Side-chain substitutions in a minibinder against protein-L-isoaspartate O-methyltransferase

The target was protein-L-isoaspartate O-methyltransferase from Actinomycetes.

Target sequence: MSHTFDTDARVRSALLDVPRTWFLPQQEQPYAAQNRPLPIGFGQTNSQPTTVAQMLTLLDPQPGDHALDVGTGSGWTAGLLSHLVGATGVVHGVERVPSLVELARTHLAAAGFTDVTVEQPEADVLGAPTRAPFDKILVSAEAPQLPDDLVDQLDEGGRMVMPVAGRMLVVERRTGGGVDVRRLGHYSFVPLTWTGRPSNS

Starting binder sequence: SFDELYELLMELIEEYLEAAKRAYERRREEGGEDDDEEFELLMYAQEARAFLKRAKNPEDLRRFLEEFLEDLEPEFEWFEEERR

The two are predicted to dock like this:
């Protein structure tokens, strides 16, 4: 069954105010409007815009939230999160590739997101347990299974959005204990029809 | 010159972006089912503007013309009507 999915109005506003171009290498910037992953070096990509929009809408970051961005890459999702949580919120990013940590910091500072922190986690550490708990956790890399270590970093009432084994998961930690996992099967890309224009010829 | 072409293209993109924004907002107010398509055009225009703002040399302007402006030409008549 296909999902019809509307992109949240606040997410649409963030996408307009935090252009993808600001977080791409110069040679990739002309392709920023294309709805596909774009290379950022070091074997990594900047995510497809419709996927980012869908994940952020599912995550529903609110003003004042303490948010974690796992797999920060070039910094675009951390910037979008910072826009969404606003001046009273806090965004922290983790990225395993040291050169991408520096790239993300450079991009975020140039875009005016000077309060966003990005760091390389210690080996074998998922997320940022020393900064936990988080209200919202965005995971931009697919995993074969839902990692308990990240779920444990959610605050009560917190939400995580993560691709797992080809499906998008929305994970919520209930007040009073327990964890709800909503596994989305197929959801159509109807709410954001940004298909990008492929480069012709 | 680079400066003259840059200023002309920036003015064009700003007008295009404003027209796209007004069209998007008007369709939303009217309850139009096409607001996702107009949002896509608005996002395309915004990314084009973001690229142009970082242009530093004639090669960047050539890339803008080839990658963005050519793709925008089919929509130009639509935006002229929205500017009325």
């Amino acid at each position: 069954m296909s999902h019809t999915f509307d992109t949240d109005a606040r997410v649409r506003s963030a996408l307009l105010d935090v252009p993808r171009t600001w977080f791409l290498p110069q040679q990739e910037q002309p392709y920023a409007a294309q709805n596909r992953p774009l290379p950022i070096g070091f074997g990594q990509t900047n995510s497809q815009p419709t996927t980012v929009a869908q994940m952020l809408t599912l995550l529903d970051p609110q003003p004042g939230d303490h948010a974690l961005d796992v797999g920060t890459g070039s910094g675009w999702t951390a910037g979008l999160l910072s826009h969404l949580v606003g001046a009273t919120g806090v965004v922290h990013g983790v990225e395993r590739v040291p050169s991408l940590v520096e790239l993300a910091r450079t991009h975020l500072a140039a875009a005016g997101f000077t309060d966003v922190t990005v760091e390389q986690p210690e080996a074998d550490v998922l997320g940022a347990p020393t900064r936990a708990p988080f209200d919202k956790i965005l995971v931009s890399a697919e995993a074969p299974q839902l990692p308990d270590d990240l779920v444990d970093q959610l605050d009560e009432g917190g939400r995580m959005v993560m691709p797992v084994a080809g499906r998008m998961l929305v994970v919520e930690r209930r007040t009073g204990g327990g964890v709800d996992v909503r596994r989305l099967g197929h959801y159509s890309f109807v709410p954001l029809t940004w298909t990008g224009r492929p480069s012709n010829s | 010159s680079f400066d003259e072409l840059y200023e002309l293209l920036m003015e064009l993109i700003e007008e295009y972006l404003e027209a796209a924004k007004r069209a998007y907002e008007r369709r939303r107010e009217e309850g139009g089912e096409d607001d996702d398509e107009e949002f896509e055009l608005l996002m395309y225009a915004q990314e084009a503007r973001a690229f142009l703002k970082r242009a530093k040399n004639p090669e960047d302007l050539r890339r803008f013309l080839e990658e963005f402006l050519e793709d925008l030409e089919p929509e130009f008549e639509w935006f002229e009507e929205e500017r009325r």

Every structure and binding outcome described here was predicted by computation, and none was measured.

The first variant, p.Leu42Val, was predicted to bind much more weakly than the starting design. Leu42, in the binder's second helix, had rested against target Leu16, and with valine the complex could not be modelled reliably. Valine is shorter and less suited to a helix, so it may have weakened that contact or the helix presenting it. The starting design remained the running best.

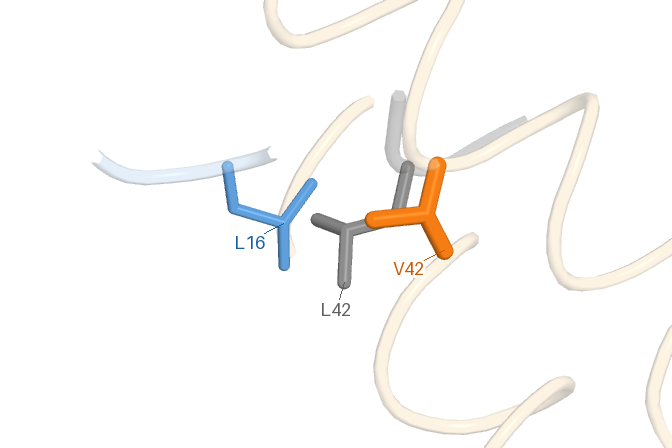
Substitution p.Leu42Val beside target Leu16, with the old side chain in gray, the new one in orange and target residues in blue. The close-ups each come from a single predicted structure, whose polar contacts are dashed; the text counts only contacts that most of the models share.

With p.Tyr24Trp + p.Gln46Tyr + p.Glu47Leu + p.Phe68Trp, predicted binding was greatly reduced, and again no dependable binding arrangement emerged. Binder Tyr24 had hydrogen-bonded to target Arg12, Gln46 to the backbone of target Leu16, and Glu47 to target Arg20 and Thr21, while Phe68 had touched target Pro30. Leucine cannot make glutamate's side-chain hydrogen bonds, and the three larger rings may have been hard to accommodate.

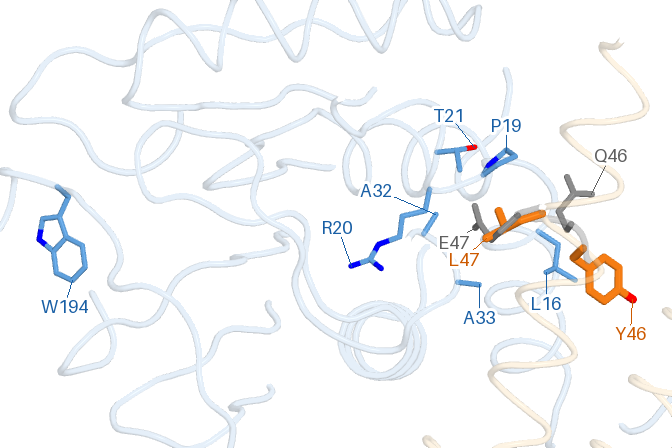
Substitutions p.Glu47Leu and p.Gln46Tyr near target Leu16, Pro19, Arg20 and Thr21.

The variant p.Tyr24Ile + p.Phe39Lys + p.Glu47Lys + p.Asp60Ser was also predicted to bind far more weakly, with its placement uncertain. It removed the hydroxyl that bonded to target Arg12 and put a positive charge where binder Phe39 had covered target Arg12 and Leu16. Lysine at 47 could not accept hydrogen bonds from the target backbone as glutamate could. Binder Asp60 had only grazed target Gln26, making it a less likely cause.

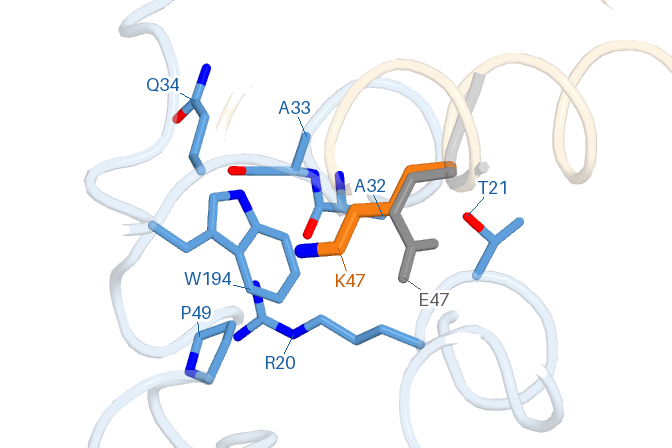
Substitution p.Glu47Lys near target Arg20, Thr21, Ala32 and Ala33, with the variant overlaid on the earlier design's pose.

The single substitution p.Phe51Tyr improved predicted binding. The ring, in the second helix, still lay against target Gln29 and Pro30, and the added hydroxyl had no evident bonding partner. Nearby, binder Arg63 exchanged a hydrogen bond to the backbone of target Gln26 for one to target Tyr31, which binder Glu67 now also touched, while binder Glu47 left target Ala32. The benefit may therefore have come from a small adjustment along this edge. This variant became the running best.

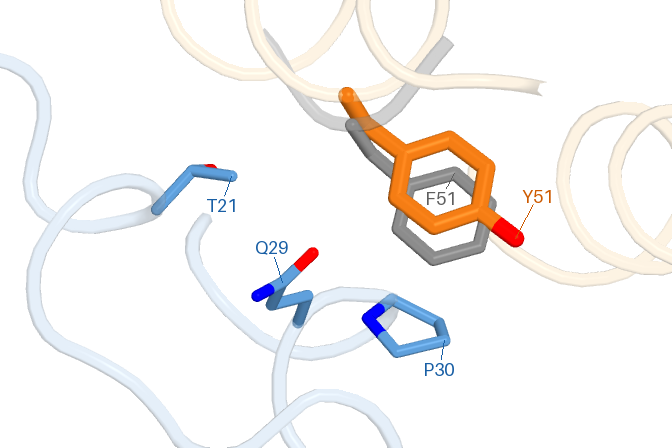
Substitution p.Phe51Tyr with target Thr21, Gln29 and Pro30.

Adding p.Arg28Glu + p.Met43Tyr + p.Gln46Val + p.Glu47Asn improved predicted binding again. Binder Met43 had touched target Leu15, Leu16 and Trp194, whereas tyrosine spanned Phe5, Leu15, Ala33 and Pro49, a nonpolar surface suited to a broad ring. Binder Val46 kept target Leu16 and added Pro19. Binder Asn47 preserved the hydrogen bonds to target Thr21 and the Arg20 backbone, and added one to Thr21 through its own backbone. Glu28, in the binder's first helix, had no lasting contact. No single substitution could be credited, and all four were carried forward.

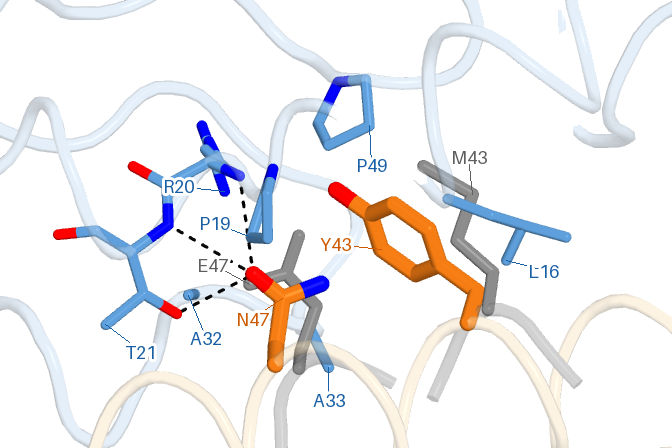
Substitutions p.Glu47Asn and p.Met43Tyr among target Pro19, Arg20, Thr21, Ala33 and Pro49.

For p.Phe39Leu + p.Leu42Met + p.Val46Ala + p.Asp60Leu, predicted binding was sharply reduced. The binder shifted, losing the salt bridges from its Asp35 and Asp36 to target Arg12. Binder Phe39 had reached target Phe5, Arg12, Leu15 and Leu16, but leucine met only Arg12. Met42 and Ala46 kept target Leu16, although Ala46 lost Pro19, and Leu60 replaced a hydrogen bond to target Gln26 with simple contact. Thinner coverage of the nonpolar patch was a plausible cause.

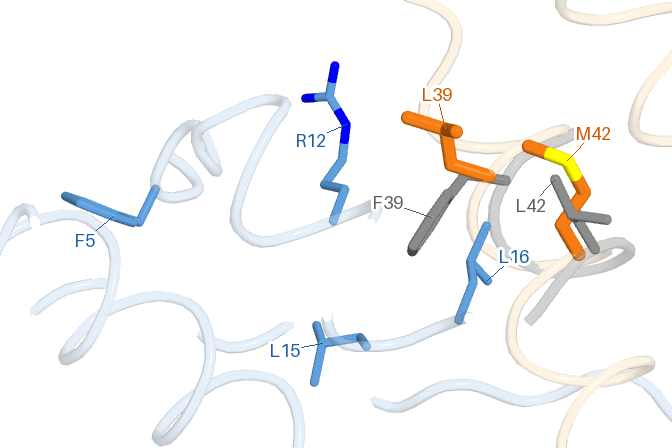
Substitutions p.Phe39Leu and p.Leu42Met facing target Phe5, Arg12, Leu15 and Leu16.

The combination p.Tyr43Arg + p.Val46Leu + p.Glu67Pro + p.Phe68Leu was predicted to bind more weakly than the running best. Binder Arg43 hydrogen-bonded to the backbone of target Ala33 but gave up Phe5 and Leu15, and binder Leu46 lost target Pro19. In the third helix, Pro67 gained target Tyr31 but may have strained the helix, while Leu68 no longer held target Pro30. The new contacts apparently did not offset the lost packing and the lost bond from binder Tyr24 to target Arg12.

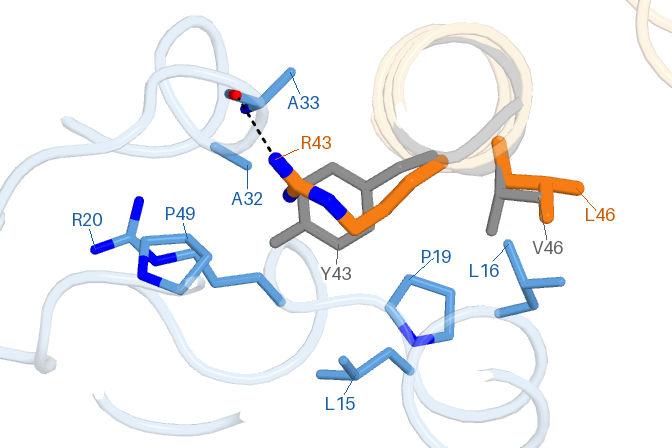
Substitutions p.Tyr43Arg and p.Val46Leu near target Leu15, Leu16, Pro19, Ala33 and Pro49.

With p.Asp34Ser + p.Asp36Met + p.Arg63Thr + p.Glu67Val, the binder was predicted to bind more tightly. In the loop before the second helix, Met36 lay against target Phe5, Asp6 and Arg12, and Ser34 brushed Asp6. Binder Asp35 and the former Asp36 no longer paired with target Arg12, but binder Glu28 now did. In the third helix, Thr63 settled on target Pro30, which arginine had only skimmed, and Val67 covered both Pro30 and Tyr31. Better packing at both ends of the interface, with a salt bridge still in place, may explain the gain. This became the running best.

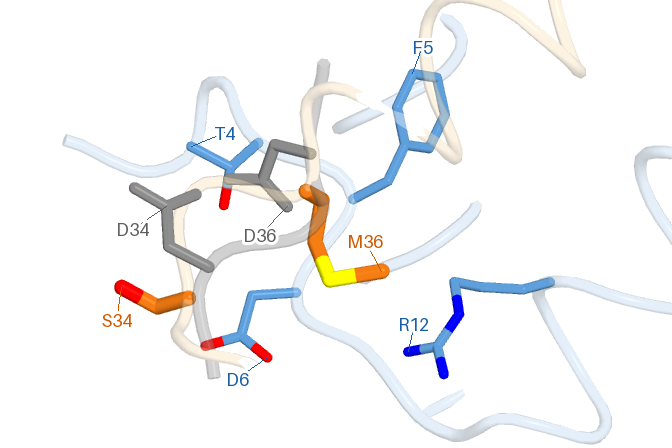
Substitutions p.Asp36Met and p.Asp34Ser beside target Thr4, Phe5, Asp6 and Arg12.

Predicted binding was strongly reduced by p.Glu28Ala + p.Phe39Met + p.Tyr44Phe + p.Ala50Ser. Alanine removed the salt bridge to target Arg12, and binder Met39 and Tyr43 both fell short of target Phe5. Binder Phe44 touched target Ala33 as tyrosine had. Binder Ser50 added hydrogen bonds to target Thr21 and Trp22, but these seemingly could not compensate for the losses around Phe5 and Arg12.

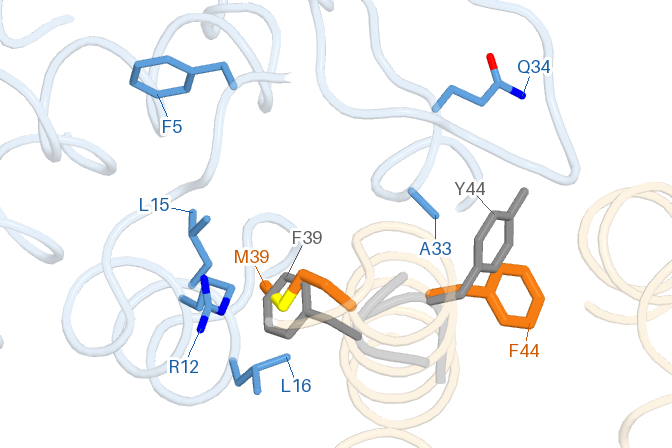
Substitutions p.Phe39Met and p.Tyr44Phe with target Phe5, Arg12, Leu15, Leu16 and Ala33.

The variant p.Phe39Trp + p.Leu42Ile + p.Tyr44Lys + p.Ala50Val was predicted to bind more weakly. Binder Trp39 kept target Arg12, Leu15 and Leu16 and hydrogen-bonded to the Arg12 backbone, yet neither it nor binder Tyr43 reached target Phe5. Ile42, Lys44 and Val50 retained their predecessors' partners. A larger ring at 39 thus did not ensure broader coverage, and exposing target Phe5 may have been the cost.

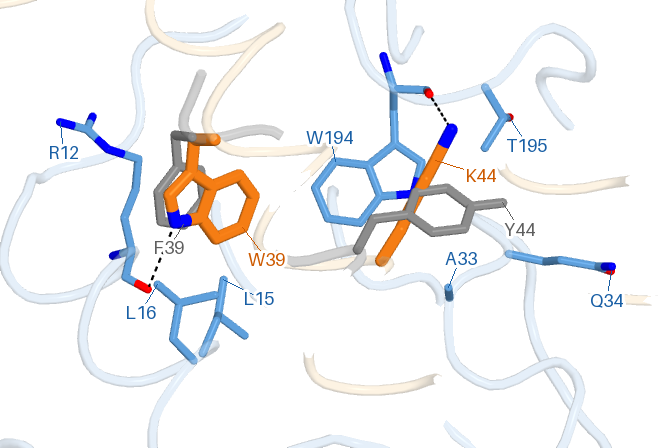
Substitutions p.Phe39Trp and p.Tyr44Lys near target Arg12, Leu15, Leu16 and Ala33.

Predicted binding was essentially unchanged by p.Arg54Gly + p.Pro58Asp + p.Trp78Tyr + p.Phe79Met. Glycine removed the contact with target Trp22, and binder Asn47 and Val67 lost target Ala33 and Tyr31, respectively. Binder position 58, in the third helix, and 78 and 79, in the fourth, had no persistent target contact before or after. The lost contacts appeared peripheral, and the running best was retained.

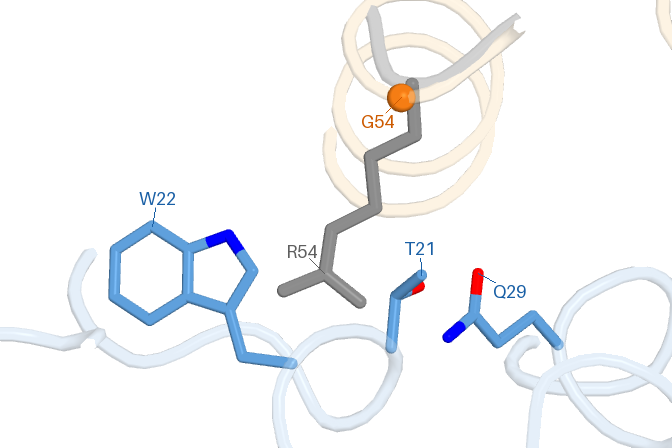
Substitution p.Arg54Gly near target Thr21, Trp22 and Gln29.

Introducing p.Ser34Asn + p.Met36Ala + p.Glu40Val + p.Val67Ala reduced predicted binding. Binder Ala36 kept none of methionine's contacts with target Phe5, Asp6 and Arg12, and Asn34 made no lasting contact. Binder Val40 only grazed target Phe5, against which glutamate had rested, and Ala67 kept target Pro30 but lost Tyr31. The shorter side chains at 36 and 40 probably left the target's N-terminal loop less well covered.

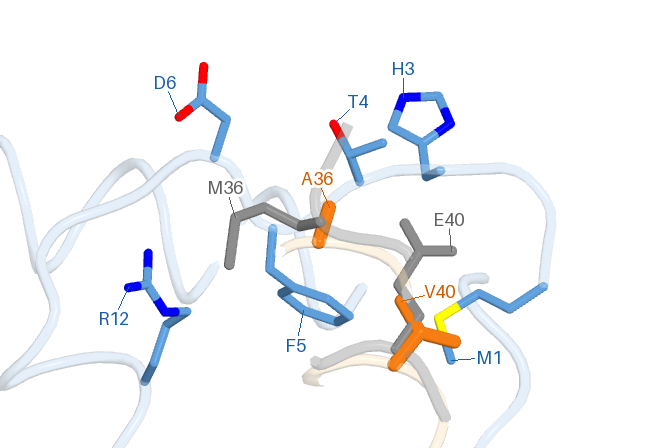
Substitutions p.Met36Ala and p.Glu40Val beside target Phe5, Asp6 and Arg12.

The set p.Tyr24Gln + p.Leu42Phe + p.Tyr43Gln + p.Phe68Ile likewise reduced predicted binding. Binder Gln24 preserved the hydrogen bond to target Arg12, and Ile68 still touched target Pro30. Binder Gln43, however, kept only target Pro49 of tyrosine's partners. Binder Phe42 extended to target Arg12, while Phe39 left Arg12 and Leu16 and gained Pro49. This suggested that added bulk at 42 and the missing ring at 43 had rearranged the central packing.

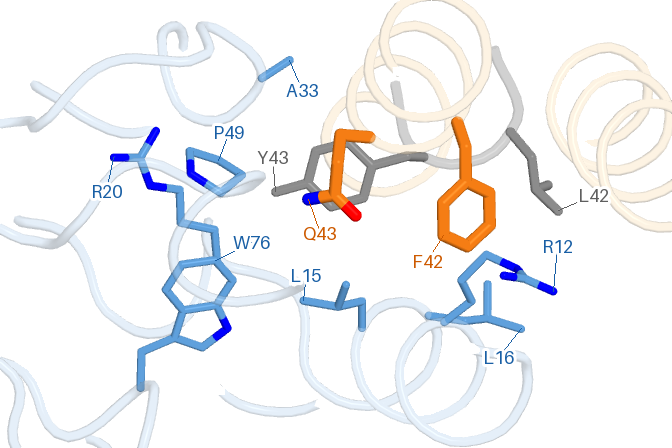
Substitutions p.Tyr43Gln and p.Leu42Phe among target Arg12, Leu15, Leu16, Ala33 and Pro49.

For p.Met36Pro + p.Tyr51Lys + p.Arg54Lys + p.Thr63Asp, the prediction was of much weaker binding. Binder Pro36 touched target Thr4 instead of Phe5, Asp6 and Arg12, and Asp63 lost target Pro30. Binder Lys51 still met target Gln29 and Pro30, though without a flat ring to lay against them, and Lys54 moved from target Trp22 to Gln29. Both ends of the interface had changed, so the cause could not be localized.

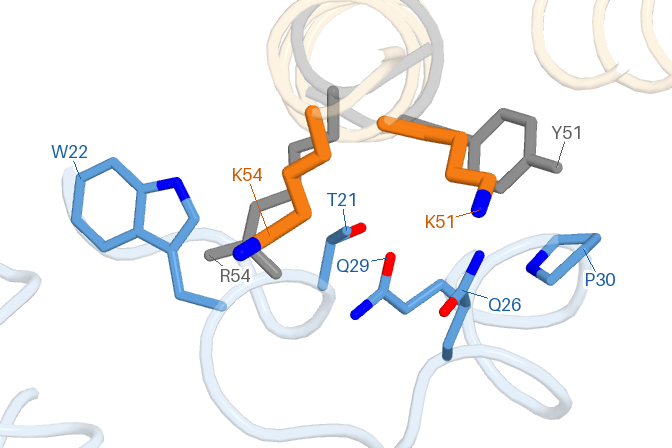
Substitutions p.Tyr51Lys and p.Arg54Lys near target Trp22, Gln29 and Pro30.

With p.Met36Thr + p.Phe39Ala + p.Ala50Ser + p.Phe68Tyr, predicted binding was greatly reduced. Binder Thr36 touched only target His3, and Ala39 only target Phe5, leaving the packing on Arg12, Leu15 and Leu16 depleted. Binder Ser50 and Tyr68 gained hydrogen bonds to target Trp22 and the Pro30 backbone, respectively, but binder Asn47 lost some of its bonding to target Thr21. New bonds at the rim appeared to be a poor exchange for central contacts.

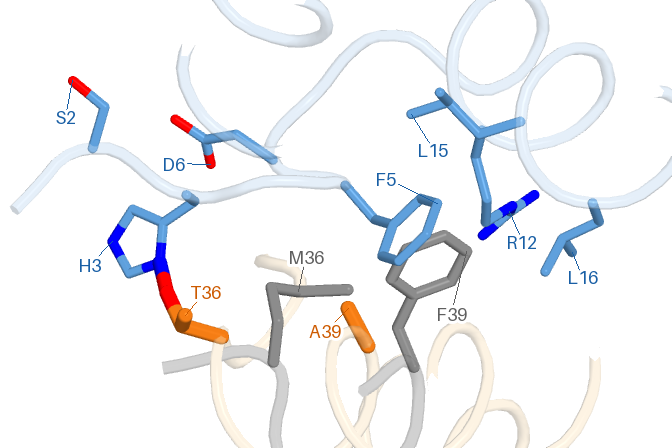
Substitutions p.Met36Thr and p.Phe39Ala with target His3, Phe5, Arg12, Leu15 and Leu16.

The variant p.Met36Phe + p.Phe39Gln + p.Arg54Met + p.Phe68Met was predicted to bind more weakly. Binder Phe36 met target Leu192 instead of methionine's partners, and the polar Gln39 kept only target Arg12. Binder Glu40 and Tyr43 also lost target Phe5. Met54 exchanged target Trp22 for Gln29, and Met68 stayed on Pro30. The reduction again coincided with an uncovered target Phe5, and nonpolar character alone did not reproduce methionine's fit at 36.

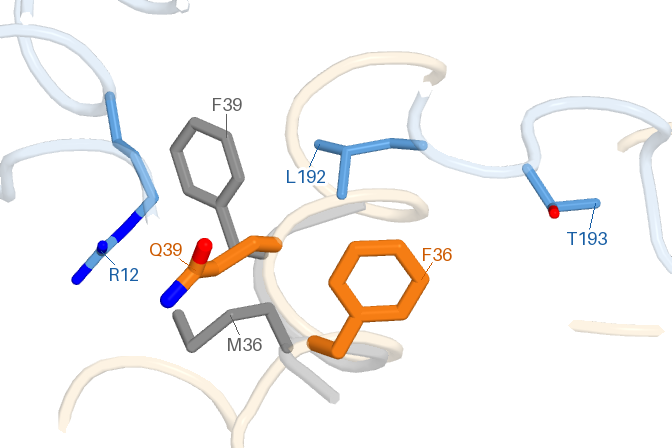
Substitutions p.Phe39Gln and p.Met36Phe near target Arg12, Leu192 and Thr193, with the old binder overlaid on the new pose.

On its own, p.Arg54Gly left predicted binding about the same. The contact with target Trp22 disappeared, as did that between binder Asn47 and target Ala33, indicating that neither contributed much in the model. The running best kept Arg54.

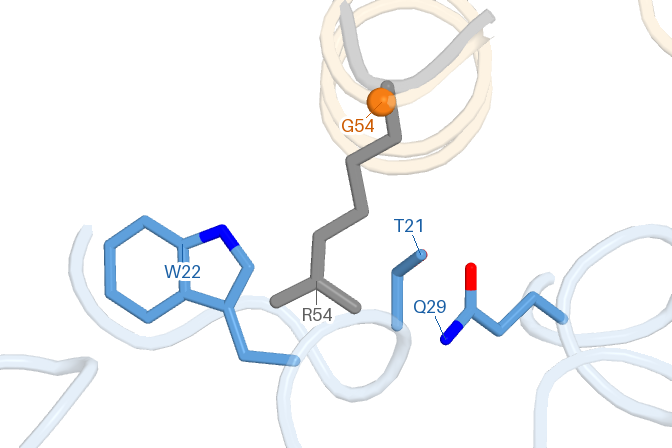
Substitution p.Arg54Gly alone, with target Thr21, Trp22 and Gln29.

With p.Pro58Phe, predicted binding was effectively unchanged. Neither side chain made a stable contact with the target, so the added ring had no target surface to cover. The substitution was not carried forward.

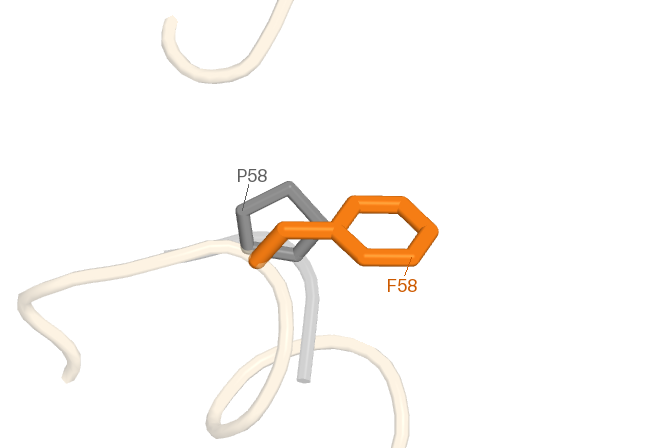
Substitution p.Pro58Phe, with no target residue near enough to be shown.

The best design overall carried p.Arg28Glu + p.Asp34Ser + p.Asp36Met + p.Met43Tyr + p.Gln46Val + p.Glu47Asn + p.Phe51Tyr + p.Arg63Thr + p.Glu67Val. Its interface was modelled with confidence, and it was predicted to bind far more tightly than the starting design.

Final binder sequence: SFDELYELLMELIEEYLEAAKRAYERREEEGGESDMEEFELLYYAVNARAYLKRAKNPEDLRTFLEVFLEDLEPEFEWFEEERR

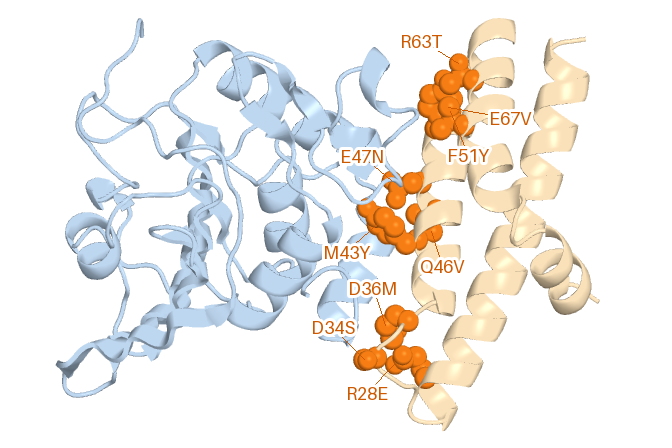
The final complex, with the target in pale blue, the binder in pale orange and side chains differing from the start as orange spheres.

The predictions favored closely fitted nonpolar side chains over target Phe5, Leu15, Leu16 and Pro19: a flexible methionine at binder position 36, aromatic rings at 39 and 43, leucine at 42 and valine at 46. They also favored a compact hydrogen-bonding residue, Asn47, against target Arg20 and Thr21, and a donor or acceptor at 24 and an acid at 28 facing target Arg12. Around target Gln29, Pro30 and Tyr31, they favored uncharged packing from binder Tyr51, Thr63, Val67 and Phe68. Binder positions 54 and 58 appeared tolerant.

The predictions disfavored valine at binder position 42 and every variant that replaced Met36, Phe39 or Tyr43, particularly advising against uncovering target Phe5 or trading central packing for peripheral hydrogen bonds. Among the substitutions that changed predicted binding, only p.Leu42Val and p.Phe51Tyr were tested alone, so the other preferences remained inferences from combined changes.